# Building a Helical Binder for a Gamma-Glutamylcyclotransferase Family Protein

The target is a gamma-glutamylcyclotransferase family protein from Verrucomicrobiales, possibly one domain of a longer chain: MSDERSGLVFVYGTLRKGASNHWRMEAAARRGPARVRGWLYTIDWYPGLVLDPRGDEVVGEVYEVPSKTLAALDEFEGAEFERVRAVVQPEDGKPVEAWVYAFRGGVEGRAPRRPADWLLAEE

The starting binder is a 68-residue helical miniprotein: SRFKKIGKKLAKKAKKLKKKNPEYSNEFLYELAKAGVEEAFKDDPDVTEADKFLALRYFDKYFFGSPA

## The site

The binder meets the target with two helices, called helix 2 and helix 3 here. Helix 2 lies near the target's W23 and R24. There N26 and Y30 of the binder rest on W23, Y30 also touches R24, and K34 forms a salt bridge with E75. Helix 3 covers more ground. Its F53 sits on F76, E77 and G78, its R57, Y58 and K61 gather around W45, its D60 reaches N21 and R24, and its F64 lies against S20 and W23.

So the target offers a mixed surface: exposed aromatic rings (W23, W45, Y46, F76) with charged residues of both signs between them. Every structure and every verdict below comes from computation, with binding judged from modelled complexes and not from experiment.

Mutations are tried on the best design so far, the current lead. At the outset, that is the starting binder.

## Helix 2 against W23

The first design carries N26G. In the current lead, N26 sits on helix 2 and its side chain lies against the target's W23. When you put N26G into the binder, predicted affinity for the target falls sharply, and the lead stays as it was. The model no longer settles on one way of docking, so no contacts can be read for G26. A possible reason is that glycine has no side chain to cover W23.

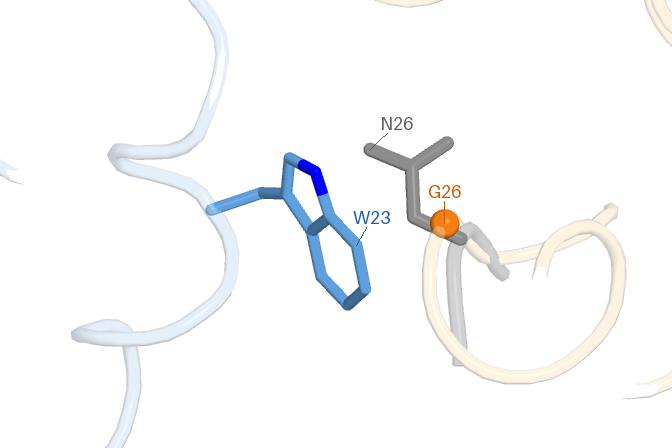
N26G in close-up, with the old side chain in gray, the new residue in orange and the target's W23 in blue. In every panel, a dashed line is a polar contact in that particular model; the description keeps to bonds found in a majority of the models.

## Helix 3 along W45, F76 and R24

The next design has K61V. K61 is on helix 3, where the long carbon chain of the lysine lies along the target's W45. K61V is likely, relative to the current lead, to be strongly detrimental to binding the target, so it is not kept. The predicted complex is too uncertain to show what V61 touches. Valine is shorter and has no charge, and losing either feature might matter.

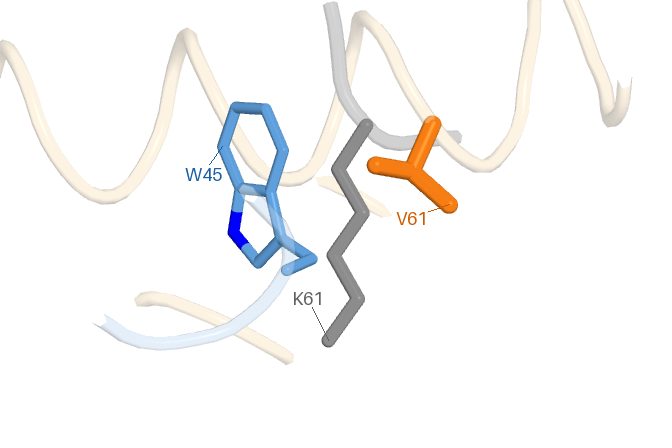
K61V in close-up beside the target's W45.

Now take two mutations together, E27R and F53E. E27, on helix 2, makes only marginal contact with W23. F53, on helix 3, is a more substantial contact, lying on the target's F76, E77 and G78. There is reason to expect that E27R with F53E makes binding to the target weaker, and the lead is unchanged. Neither new residue has a reliable placement. Glutamate at 53 would put a negative charge near the target's acidic E77, a plausible source of trouble, but the pair cannot be split into separate effects.

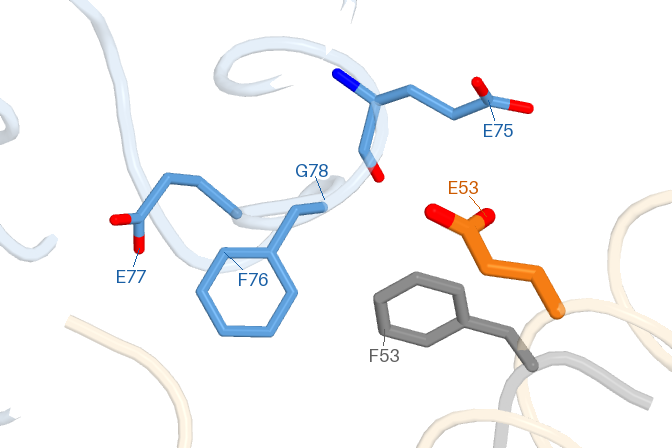
F53E in close-up, with the target's E75, F76, E77 and G78.

The following design returns to position 61 with K61W, which swaps the lysine on W45 for a large aromatic. K61W probably impairs binding, and the current lead stands. Two stacked tryptophans might look attractive on paper, but the model gives no dependable pose in which to see them. What valine and tryptophan share is the loss of lysine's positive charge, so that charge may be worth something here, though the contacts do not prove it.

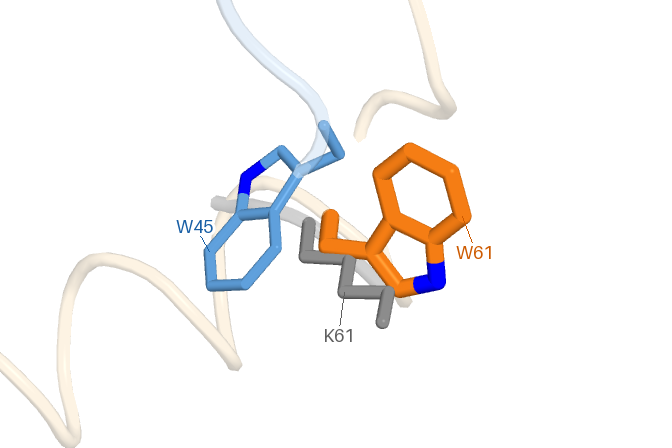
K61W in close-up beside the target's W45.

The next mutation is D60S. In the current lead, D60 on helix 3 hydrogen-bonds to the target's N21 and forms a salt bridge with R24. With D60S in place, the binder is predicted to bind the target far more readily, and this design becomes the current lead. S60 keeps a hydrogen bond to R24 and now also rests on F76. The whole pose shifts: N26's side chain gains a hydrogen bond to the backbone of S20, Y30 reaches F76 and F53 reaches E75, while K34 loses its salt bridge with E75. Serine is small and uncharged, so it probably suits a place beside F76 better than aspartate does. Because so much moves at once, no single contact explains the gain.

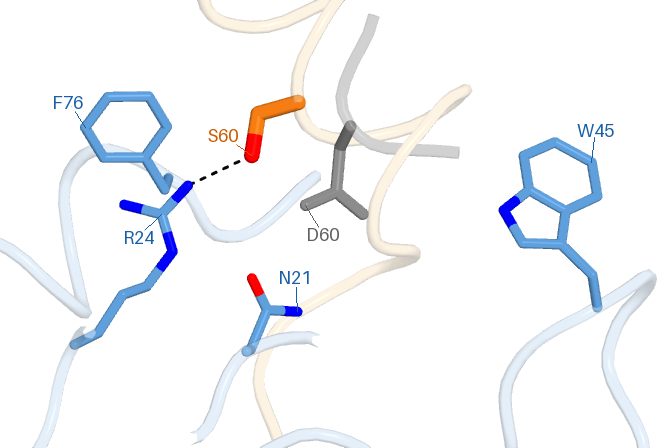
D60S in close-up, with the target's N21, R24, W45 and F76.

## Where helix 3 runs into the tail

This design combines N26G and S66P. In the new lead, N26 lies on W23 and its side chain hydrogen-bonds to the backbone of S20. S66, in the tail after helix 3, packs against the target's Y46 and F81, and its backbone hydrogen-bonds to T14. When you put N26G and S66P into the binder together, predicted affinity for the target falls by a wide margin, and neither is carried forward. The docking is left unresolved, so the contacts do not show which mutation is responsible.

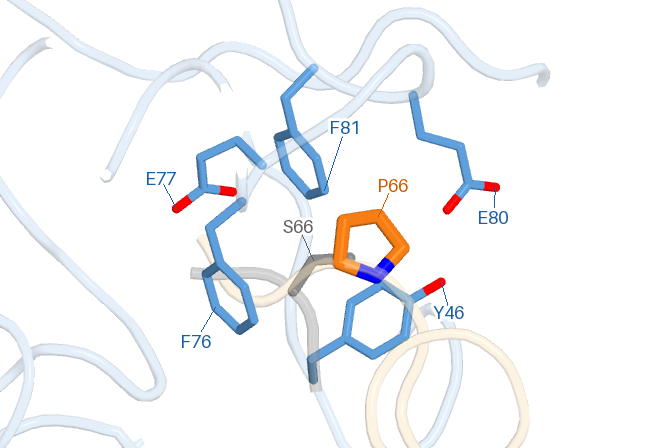
S66P in close-up, with the target's Y46, F76, E77, E80 and F81.

Next comes F64Y, near the end of helix 3. F64 packs on the target's S20, N21 and W23, and its backbone hydrogen-bonds to S20. F64Y is likely, relative to the current lead, to be highly detrimental to binding the target, and the lead remains. No trustworthy contacts emerge for Y64. Tyrosine is phenylalanine plus a hydroxyl, so the added polar group may be unwelcome in this packed spot.

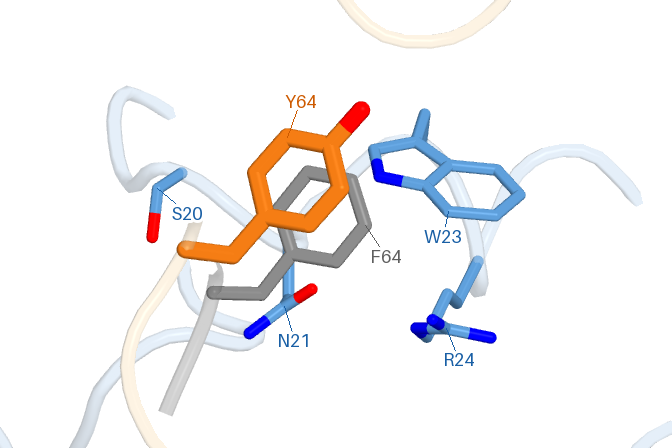
F64Y in close-up, with the target's S20, N21, W23 and R24.

The same position is then changed to glutamine, F64Q, replacing the same packing on S20, N21 and W23. There is reason to expect that F64Q makes binding to the target much weaker, so F64 stays. Again the predicted pose is unreliable. Glutamine is polar and has no ring, a poor match for W23, which fits the idea that this spot calls for a greasy side chain.

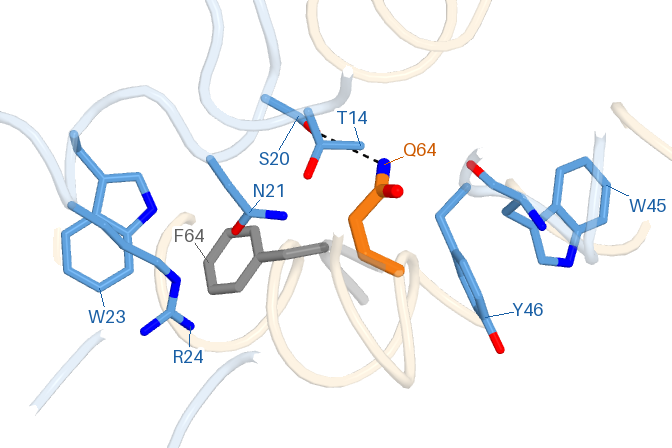
F64Q in close-up, with target residues including S20, N21, W23 and W45.

Another pair follows, N26D and F53Y. N26 holds the S20 backbone and W23, while F53 packs on E75 and F76. Together, N26D and F53Y probably impair binding severely, and both are dropped. Neither D26 nor Y53 can be placed with any assurance. Both changes add polar or charged character at a packed contact, which may contribute, but nothing here separates one from the other.

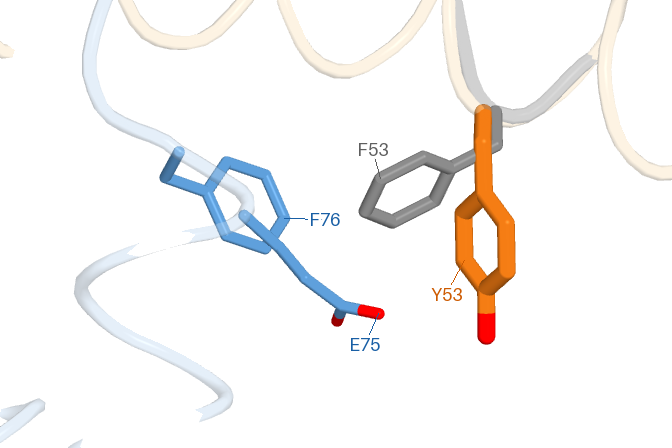
F53Y laid onto the earlier design's pose, with the target's E75 and F76.

## The tail beside T14 and Y46

The next design carries E27A and S66P. E27 now packs on W23, but its negative charge lies close to another, the target's E26. S66 touches Y46 and F81 and has its backbone hydrogen bond to T14. With E27A and S66P in place, the binder is predicted to bind the target more readily, a plain gain, and the design becomes the current lead. A27 still packs on W23. P66 keeps Y46, F81 and the T14 hydrogen bond, and its backbone adds one to N21. Next door, the backbone of A68 gains a hydrogen bond to T14, while K61 loses its touch on Y46. Removing the like charge near E26 is a reasonable part of the explanation, but the two mutations came together and the credit cannot be divided.

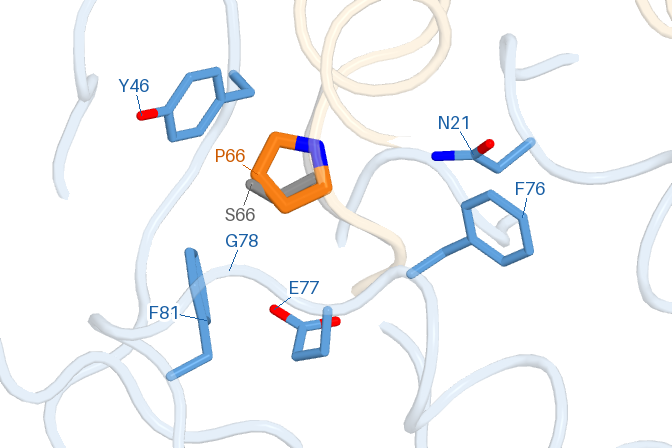
S66P in close-up, with target residues including N21, Y46, F76 and F81.

Then Y30L and F64M are tried together. Y30, on helix 2, packs on W23 and F76, and F64 holds its place on S20, N21 and W23. When you put Y30L and F64M into the binder, predicted affinity for the target falls steeply, and the lead is kept. The new contacts cannot be read. Both mutations trade an aromatic ring for a flexible greasy chain beside W23, so lost aromatic packing is a fair guess, with the share of each unknown.

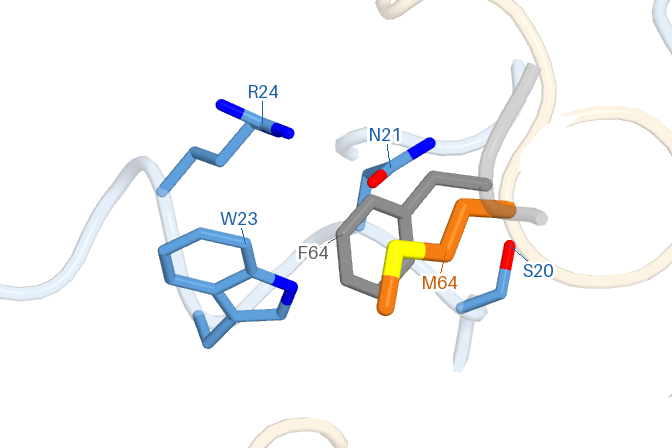
F64M in close-up, with the target's S20, N21, W23 and R24.

The next pair, P67N and A68F, sits in the tail. P67 packs on the target's L15, N21, F76 and E77. A68 lies on Y12, and its backbone hydrogen-bonds with G13, T14 and L15. P67N with A68F is likely, relative to the current lead, to be very detrimental to binding the target, and the tail is left as it was. The model offers no firm position for either residue. Phenylalanine is much bulkier than alanine and may not fit where the tail lies so close to the target, though P67N could equally be at fault.

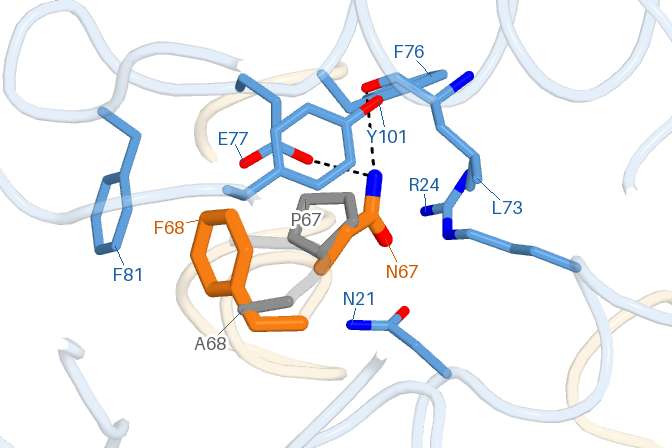
P67N and A68F in close-up, with target residues including N21, F76, E77 and Y101.

## Around W45 and the Y12 loop

This design pairs Y62F with F64L. Y62, on helix 3, packs on W45, and F64 is the residue on S20, N21 and W23. There is reason to expect that Y62F with F64L makes binding to the target much weaker, so neither is adopted. Here the contacts can be read. F62 has no lasting contact with the target, and L64 keeps only S20, losing N21, W23 and the backbone hydrogen bond. N26 also comes away from W23, and P66 loses its hydrogen bond to N21. Leucine lacks the aromatic ring that faced W23, which may explain part of the loss.

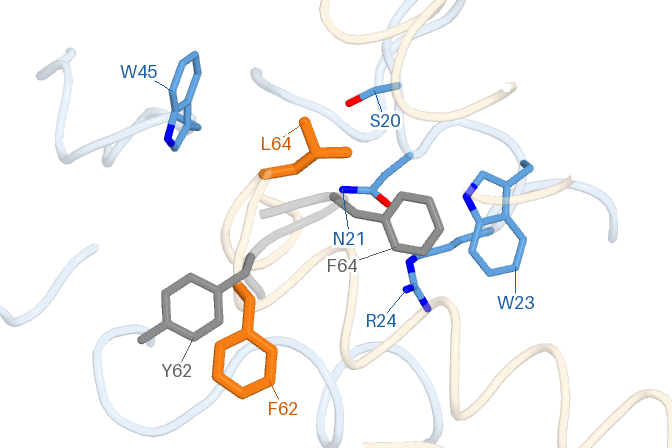
Y62F and F64L in close-up, with the target's S20, N21, W23, R24 and W45.

F53M and A68S come next. F53 packs on E75 and F76, while A68 lies on Y12 with its backbone bonded along the loop from G13 to L15. Together, F53M and A68S probably make little difference to binding, and the current lead is retained. M53 keeps both E75 and F76. S68 stays on Y12, its backbone now pairs with Y12 and G13 and still bonds to T14, and its side chain adds a hydrogen bond to the T14 backbone. L56 gains F76, while P67 loses N21. Methionine is greasy like phenylalanine and serine is nearly as small as alanine, so both swaps are mild.

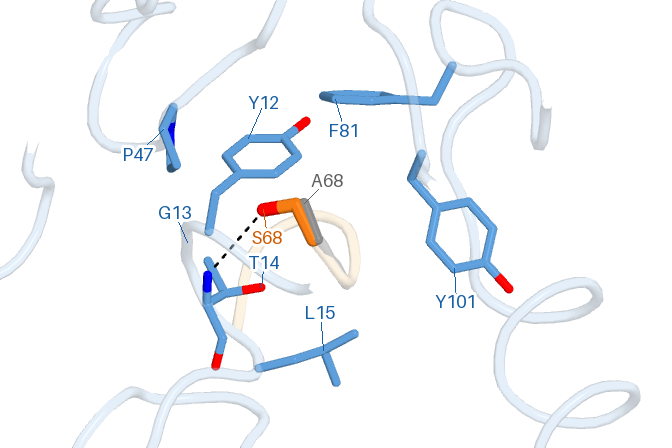
A68S in close-up, with target residues including Y12, G13, T14 and L15.

N26G now appears alone on the current lead, where N26 packs on W23 and its side chain hydrogen-bonds to the S20 backbone. With N26G in place, the binder is predicted to bind the target about as before, and the lead is not replaced. G26 keeps only a trace of contact with W23, and the hydrogen bond is gone. The same mutation was predicted to be costly in the starting design, so the N26 side chain may matter less now that the surrounding interface has changed.

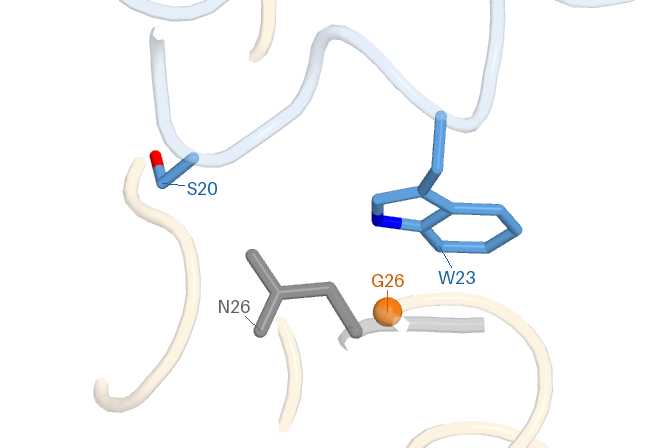
N26G in close-up on the current lead, with the target's S20 and W23.

The next pair is Y62F and G65Q. Y62 packs on W45, and G65, just past helix 3, has a backbone hydrogen bond to N21. When you put Y62F and G65Q into the binder, predicted affinity for the target falls heavily, and both are left out. No dependable contacts remain to inspect. Glutamine puts a long side chain where glycine had none, so crowding is possible, but Y62F may also contribute.

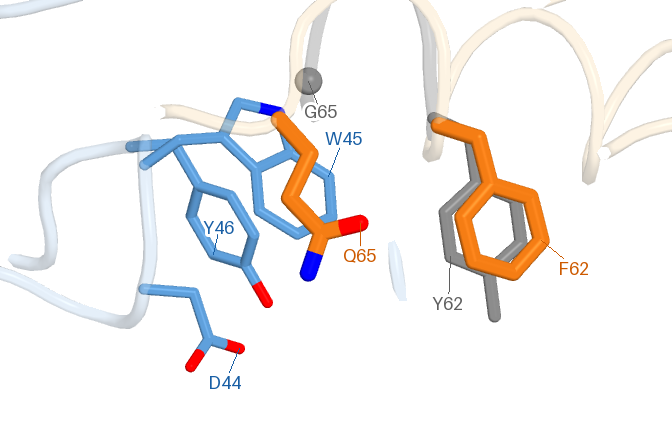
Y62F and G65Q laid onto the earlier design's pose, with the target's D44, W45 and Y46.

P67R and A68L alter the tail again, where P67 covers L15, N21, F76 and E77, and A68 sits on Y12 with its backbone hydrogen bonds to G13, T14 and L15. P67R with A68L is likely, relative to the current lead, to be severely detrimental to binding the target, and the lead stands. Neither side chain finds a credible place. Both replacements are much larger than the originals, so lack of room is a sensible inference, without saying which one costs more.

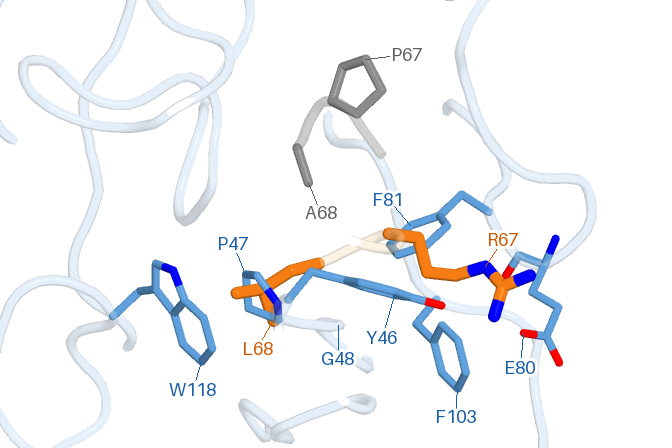
P67R and A68L laid onto the earlier design's pose, with target residues including Y46, P47, F81 and W118.

The overall best is therefore the starting binder with E27A, D60S and S66P: SRFKKIGKKLAKKAKKLKKKNPEYSNAFLYELAKAGVEEAFKDDPDVTEADKFLALRYFSKYFFGPPA

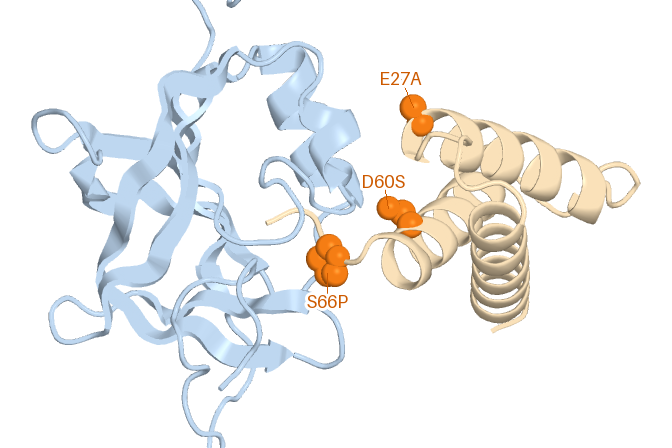
The whole final complex, with the target in pale blue, the binder in pale orange and the side chains that differ from the start as orange spheres.

## What this target wants from a binder

The predictions favor an aromatic, nonpolar residue at 64, against W23, S20 and N21. Tyrosine and glutamine each fail there alone, while methionine and leucine fail only in company, so the case against those two is weaker. Position 53, on E75 and F76, seems to want a greasy side chain: methionine is tolerated in a pair, whereas the pairs containing glutamate or tyrosine do badly.

At 60, between R24 and F76, small, uncharged serine is strongly preferred to aspartate. At 27, alanine avoids a negative charge near the target's E26, and proline at 66 suits the tail beside Y46 and F81. Those two arrived together, and S66P did badly earlier alongside N26G, so their separate worth is open.

In the tail, the predictions favor keeping P67 and a small residue at 68, where the backbone can hold the loop from Y12 to L15. Serine passes at 68, while the bulky replacements fail, always with a change at 67. Keep Y30, Y62 and G65 too, though they were changed only in pairs. K61 is best left as lysine, since both replacements fail for reasons the contacts do not settle. N26 depends on its surroundings: glycine is costly in the starting design but tolerated in the final one.

Overall, avoid polar groups where the binder packs on W23 or F76, added negative charge near E26, E75 and E77, and bulk in the tail.